User: How does an antibody grip a surface where charged side chains sit among greasy ones and stretches of loop? The target is an HTH luxR-type domain-containing protein from Streptosporangiales.

Target: MRVDDPTRMGLSKREAEVMELIATGHSNGEIAQRLFLSEKTVKNHVNRIYAKLGVESRDTAIGRWLGTTRSDDA

Starting Fv: VH: EVQLQQSGAELVRPGASVKLSCTASGFTLTDYQMHWVKQRPEQGLEWIGRIFPKYGSIRYAPKFQDKATITADTSSNTAYLQLSSLTSEDTAVYYCTRADWRTLGAMAYWGQGTTLTVSS VL: DIQMTQTTSSLSASLGDRVTISCRASQDVINFLNWYQQKPDGTVKLLIYYASDLASGVPSRFSGSGSGTDYSLTISNLEQEDIATYFCQQGLQGLATFGGGTKVEIK

Predicted complex (target, then binder):
Amino acid sequence: MRVDDPTRMGLSKREAEVMELIATGHSNGEIAQRLFLSEKTVKNHVNRIYAKLGVESRDTAIGRWLGTTRSDDA
Amino acid sequence: EVQLQQSGAELVRPGASVKLSCTASGFTLTDYQMHWVKQRPEQGLEWIGRIFPKYGSIRYAPKFQDKATITADTSSNTAYLQLSSLTSEDTAVYYCTRADWRTLGAMAYWGQGTTLTVSS
Amino acid sequence: DIQMTQTTSSLSASLGDRVTISCRASQDVINFLNWYQQKPDGTVKLLIYYASDLASGVPSRFSGSGSGTDYSLTISNLEQEDIATYFCQQGLQGLATFGGGTKVEIK
């Protein structure tokens, strides 16, 4: 149970790794290759990430993850 | 070729403000995370903050939240660091850097640095 | 706040030595840990990203290792041009924190 890293916004360790790679501009295929996962597994992680962040798009997920001056954890 | 050209050395009085610039060539500044890093004489590197214009994202280290203002001007392809209420503690070299997706967000490109001296 | 600690502020070594520099994060940085080299003239270059990946143009005598909170940079065969200060840096969520640096000098 890996739920108490405050920098992860409620994501698991693996989900945070995937989200970081999304935020740096990687496709699901590139993420799969880097993490030694299938693309299906990455897509499942992405879906769980979106649910946990409360977003429905990749760009919105990136914006939420990176944050702004006042609306984030600052 | 990717280049970051920083503005020239500044000599300023305590209490003033200064605006340092970092002009990008070889890439569109709005597509990248641009960071500012401070280094006081004989000290380590300190992260000031970062702007990512594409996502409207600006973040600061807590220490610099009330000292620094980071902006970008897309028309001139230039990032700026404004420092307010200058003291001798602000005497340092200031670097601008660009993160890169190929290096997973690491600061792959560094400007030459701008020396700021705050002196009475 | 994620804090980065390099407990060794300077070290002396001989040419040809194997040098290892340690870096500890206050929490798991999930391999988003980078290493930079700053030469005496102030020039900064990225050496290692994602804990162990070599940046373009960096000699293979440099390597990175570690996971979780504990990371290391190794120079397998110290050369004169490797006299520099080395900084680790965590990069989660588009934030950054540098370690205090480790200065490498010739004995």

Model: It has to bury nonpolar surface while finding partners for the polar groups it covers. All structures and binding changes here are computed, not measured. Numbering runs sequentially along each chain; H: and L: mark the antibody's heavy and light chains, and unprefixed residues are the target's.

User: In CDR-L3, L:Q93 rests on W65 and hydrogen-bonds to its backbone, while its own backbone bonds to E20. Compared with the start, does L:Q93L improve predicted binding?

Model: No, it declines sharply, and no reliable pose emerges. Leucine's side chain cannot hydrogen-bond, which may leave the W65 backbone unsatisfied.

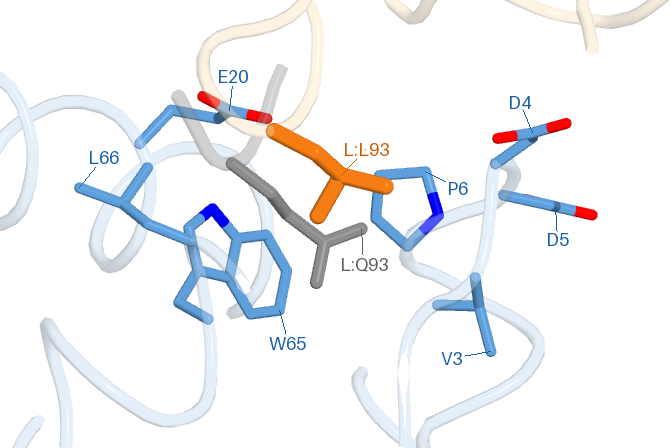
L:Q93L near E20 and W65, with the old side chain gray, the new one orange and target residues blue. Each close-up shows one of several predicted models, with close polar atoms joined by dashes; some don't hold up in repeat predictions, and the text doesn't count them.

User: H:R59, in CDR-H2, hydrogen-bonds to the L66 backbone and touches T68. Is predicted binding worse or better with H:R59I?

Model: Worse. Isoleucine only grazes L66 and G67, probably lacking arginine's reach as well as its hydrogen-bond donors.

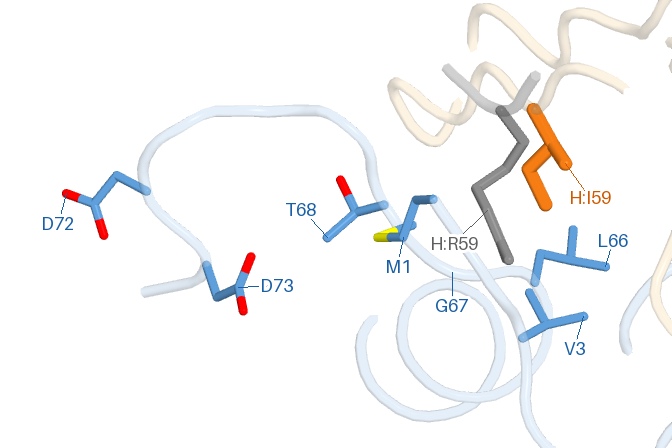
H:R59I with L66, G67 and T68.

User: H:R50, in the same loop, also bonds to the L66 backbone. Could H:R50L give a tighter modelled hold?

Model: No, a looser one. Leucine finds no lasting contact. H:R59 and H:W101 gain some packing, but H:S57 loses its bond to G67 and L:Y50 leaves R34, suggesting that the arginine helps seat the wider interface.

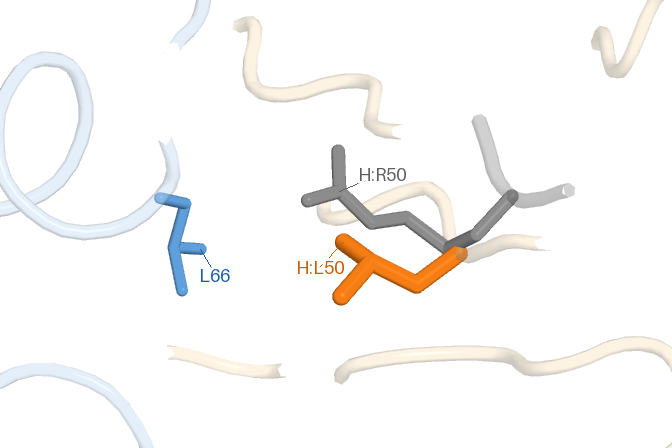
H:R50L beside L66.

User: L:L92, in CDR-L3, lies against E20. How is predicted binding affected by L:L92Y?

Model: Negatively. The pose becomes uncertain, so the contacts cannot say whether the ring or its hydroxyl is responsible.

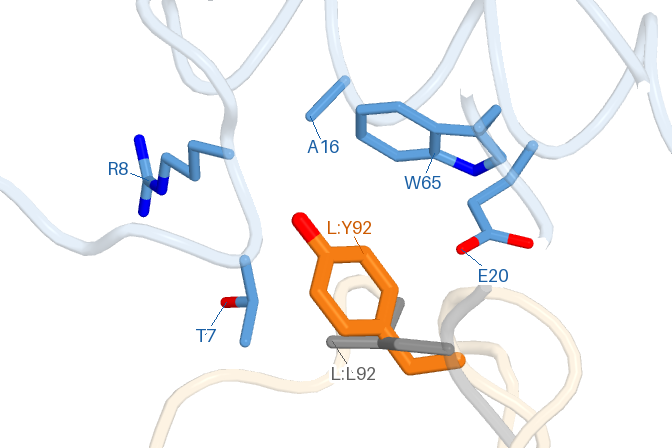
L:L92Y with A16, E20 and W65.

User: H:I58, in CDR-H2, hydrogen-bonds to T69 through its backbone. Does H:I58N strengthen computed binding?

Model: No, it stays about the same. Asparagine merely brushes G67, so the T69 bonds seem dispensable. The start remains the working design.

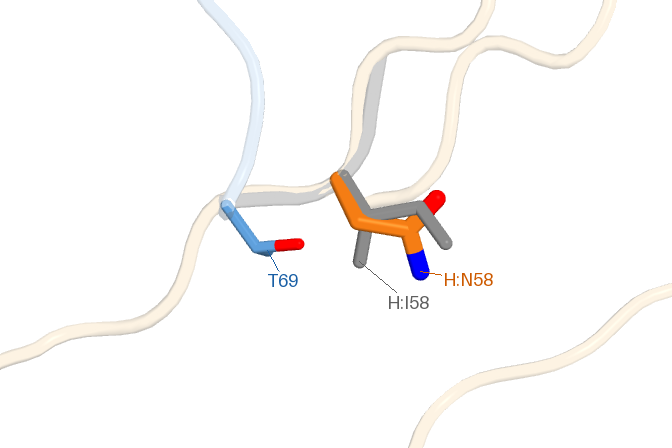
H:I58N beside T69.

User: L:F32, in CDR-L1, covers E20 and L21. Does the L:F32D design have improved predicted binding?

Model: No, it falls steeply, with no dependable pose. Aspartate removes a broad nonpolar face and brings negative charge near a glutamate, both plausible penalties.

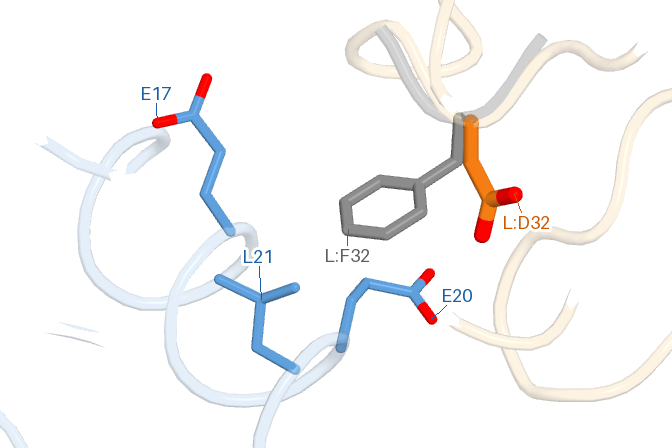
L:F32D with E17, E20 and L21.

User: H:S57, in CDR-H2, hydrogen-bonds to the G67 backbone. Is modelled binding worse or better with H:S57G?

Model: Neither; it is essentially unchanged. Glycine skims T68, and L:Q93 picks up T7. Serine's bond may be worth little more than one to water.

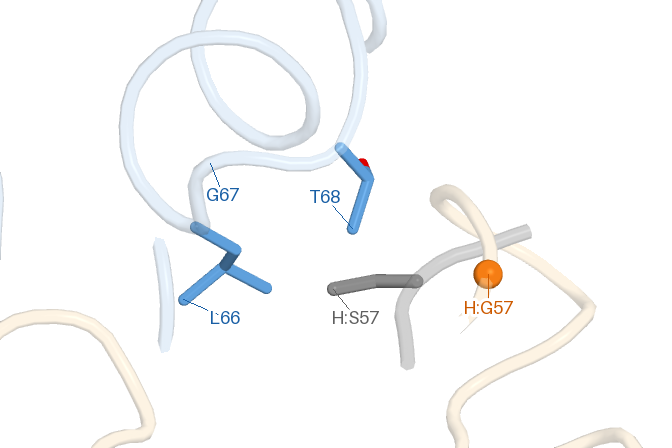
H:S57G with L66, G67 and T68.

User: Back at H:R50 and its bond to the L66 backbone, could H:R50W tighten the predicted hold?

Model: No, it is far looser, and the complex cannot be placed with confidence. Like leucine, the rigid ring probably cannot reproduce arginine's hydrogen bond, and it may also crowd the site.

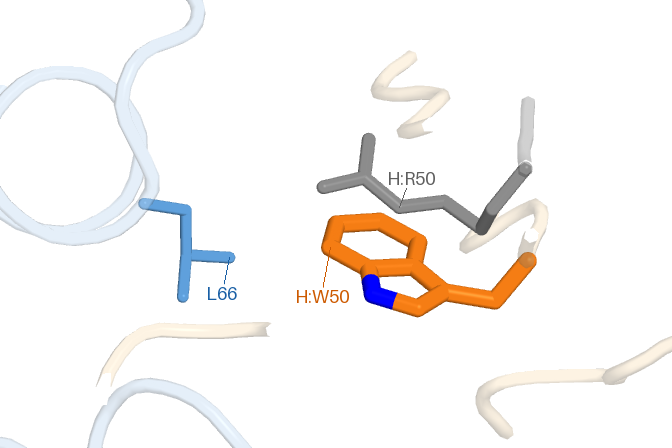
H:R50W beside L66.

User: H:L104, in CDR-H3, nestles against L21, H26 and R34. How does H:L104V affect computed binding?

Model: Positively. Valine keeps H26 and R34 but gives up L21, while H:W101 gains G25. The shorter side chain may let the loop settle more comfortably. This becomes the working design.

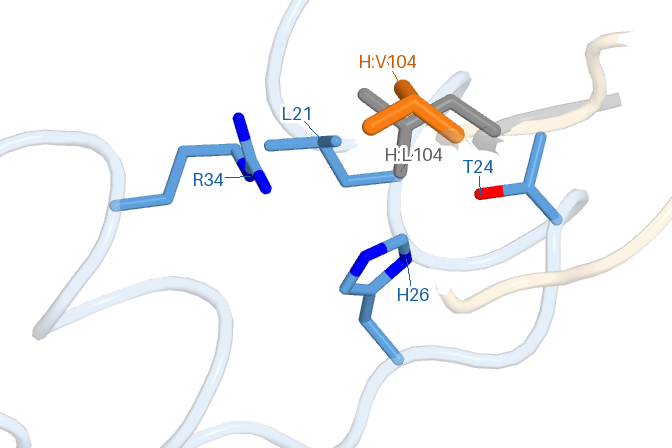
H:L104V with L21, H26 and R34.

User: L:D28, in CDR-L1, forms a salt bridge with K13. Does L:D28I strengthen predicted binding?

Model: No, it weakens. Isoleucine meets V3 and P6, and L:Q27 touches D4, but that packing apparently cannot repay the lost charge pair.

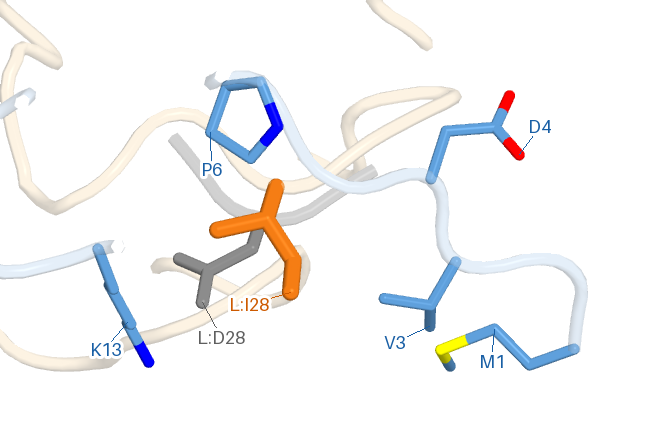
L:D28I with V3, P6 and K13.

User: Nearby, L:I30 sits against K13, A16 and E17. Against the working design, does L:I30E improve modelled binding?

Model: No, it drops greatly, leaving no trustworthy pose. Although K13 offers a positive partner, glutamate would sacrifice nonpolar packing and might repel E17.

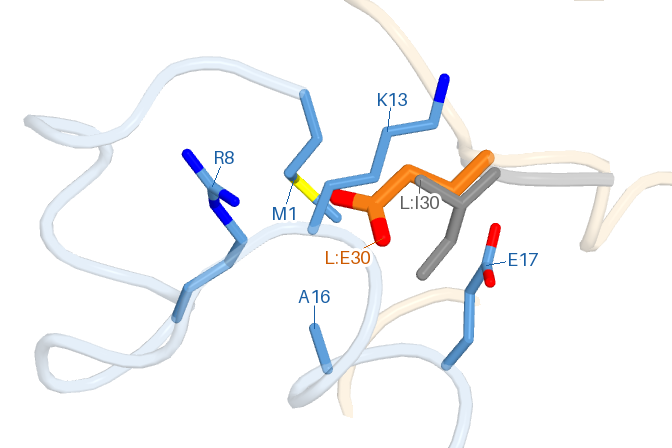
L:I30E laid onto the earlier design's pose, with K13, A16 and E17.

User: L:L92 still contacts E20. Is predicted binding worse or better with L:L92F?

Model: Better. Phenylalanine spans A16, E20 and W65, taking over A16 from L:I30. Its ring likely fills this patch more fully than leucine, without tyrosine's hydroxyl to accommodate. It joins H:L104V in the working design.

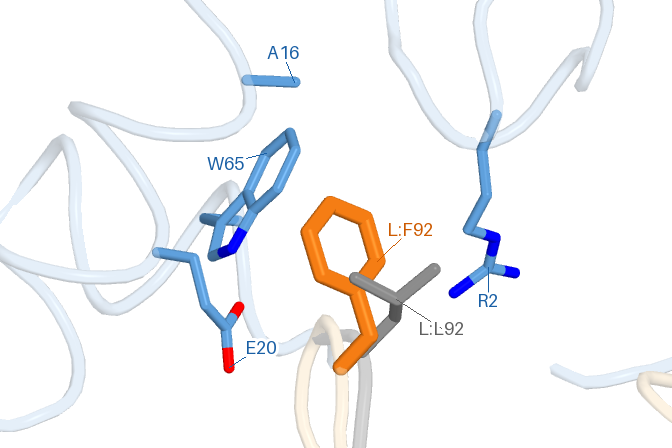
L:L92F with A16, E20 and W65.

User: L:Q93 now touches T7 and W65 and bonds to both their backbones, keeping its link to E20. Could L:Q93R give a tighter computed hold?

Model: No, the hold stays similar, so glutamine remains. Arginine trades T7 for packing against M9 and preserves the E20 and W65 interactions. Unlike leucine, it can donate a hydrogen bond, which probably explains the tolerance.

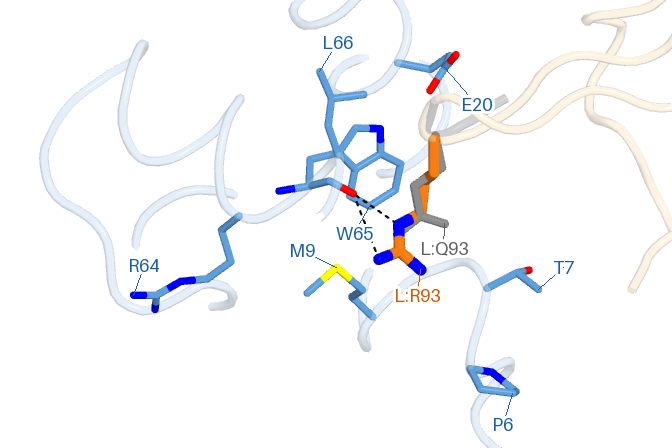
L:Q93R with T7, M9, E20 and W65.

User: With L:F92 lying across A16, E20 and W65, how is predicted binding affected by L:F92K?

Model: Very negatively. Lysine touches only E20, without a salt bridge. L:I30 regains A16, but L:Q93 loses T7. This spot seems to reward nonpolar coverage over an opposite charge.

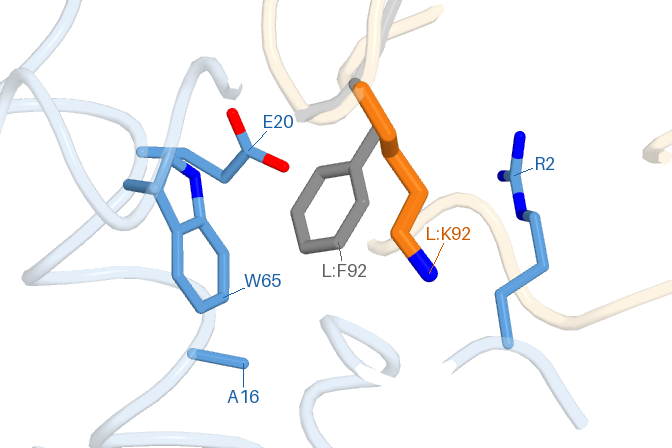
L:F92K with A16, E20 and W65.

User: In CDR-H3, H:W101 now leans on G25 and E30, and its backbone bonds to H26. Does H:W101K strengthen modelled binding?

Model: Yes, it does. Lysine keeps that bond, lies along G25 and H26, and forms a salt bridge with E30. The charge pair likely drives the gain, even though H:V104 loses R34. The working design takes this substitution too.

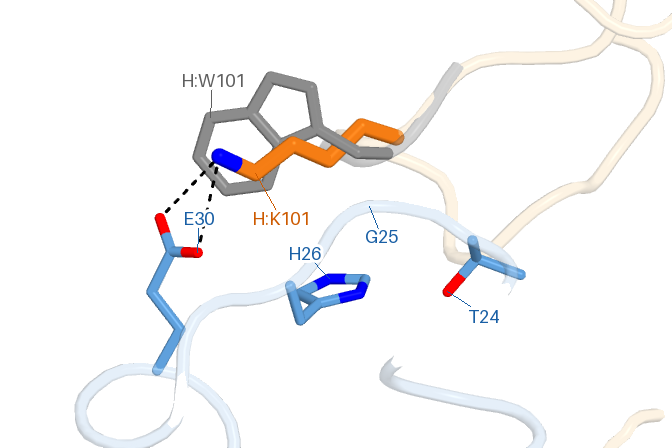
H:W101K with G25, H26 and E30.

User: L:D28 still pairs with K13. Does the L:D28E design show improved predicted binding?

Model: No, it is on a par, and aspartate stays. Glutamate retains the salt bridge and adds packing against K13. Taken with the isoleucine result, charge appears to matter more than length.

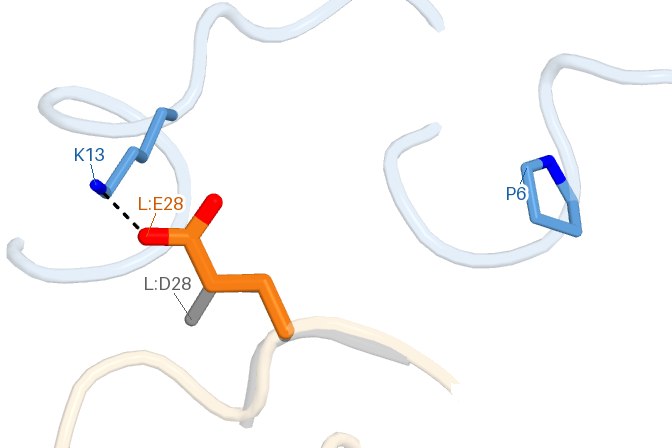
L:D28E with P6 and K13.

User: Returning to L:F92 and its contacts with A16, E20 and W65, is computed binding worse or better with L:F92Y?

Model: Worse. Tyrosine keeps W65 and reaches P6 but leaves A16 and E20. CDR-H2 gains contacts with T68 and T69, while H:S57 loses a bond to L66. The hydroxyl may push the ring out of place, consistent with tyrosine also trailing leucine.

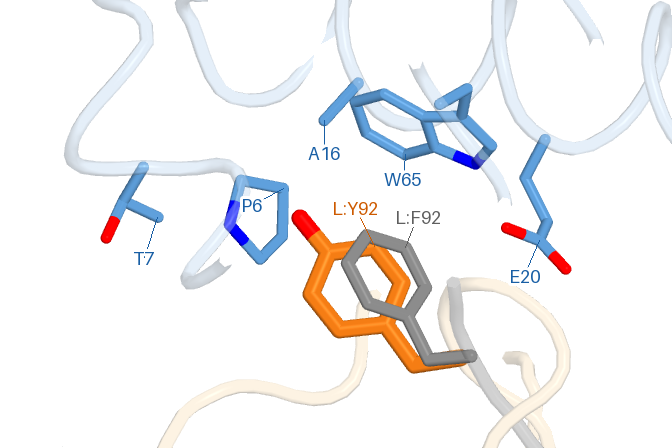
L:F92Y with P6, A16, E20 and W65.

User: Which design comes out best overall?

Model: The one carrying H:L104V + L:L92F + H:W101K. It is predicted to bind far better than the start, with a confidently modelled interface.

Final Fv: VH: EVQLQQSGAELVRPGASVKLSCTASGFTLTDYQMHWVKQRPEQGLEWIGRIFPKYGSIRYAPKFQDKATITADTSSNTAYLQLSSLTSEDTAVYYCTRADKRTVGAMAYWGQGTTLTVSS VL: DIQMTQTTSSLSASLGDRVTISCRASQDVINFLNWYQQKPDGTVKLLIYYASDLASGVPSRFSGSGSGTDYSLTISNLEQEDIATYFCQQGFQGLATFGGGTKVEIK

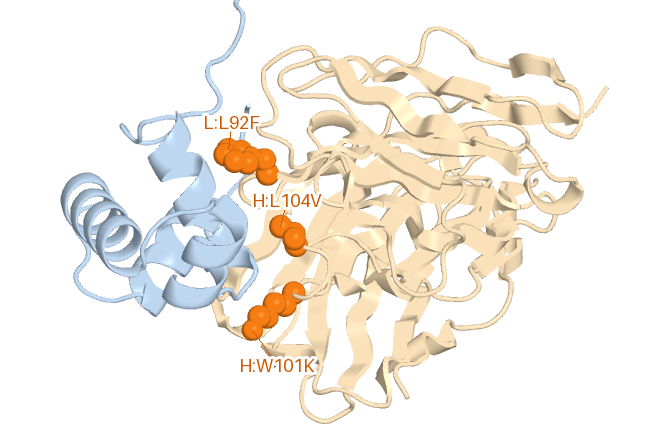
The final complex, with the target pale blue, the binder pale orange and side chains that differ from the start as orange spheres.

User: So what does this target want from a binder?

Model: The predictions favor nonpolar cover over the helical face from K13 to L21: L:I30 against K13 and E17, L:F32 across E17, E20 and L21, and L:F92 reaching from A16 and E20 to W65. Charged replacements fare badly at all three, and even tyrosine's added hydroxyl is a setback at L:92.

They also favor hydrogen-bond donors for the backbone around W65 and L66, with glutamine or arginine at L:93 and arginine at H:59. Arginine is preferred at H:50 too, although its direct bond is not seen in the final model. Greasy substitutions are best avoided at these positions, whereas H:57 and H:58 tolerate the changes tried.

Charge is favored where it can form a salt bridge, with aspartate or glutamate at L:28 for K13 and lysine at H:101 for E30. Beside H26, the preference at H:104 is for compact valine over leucine.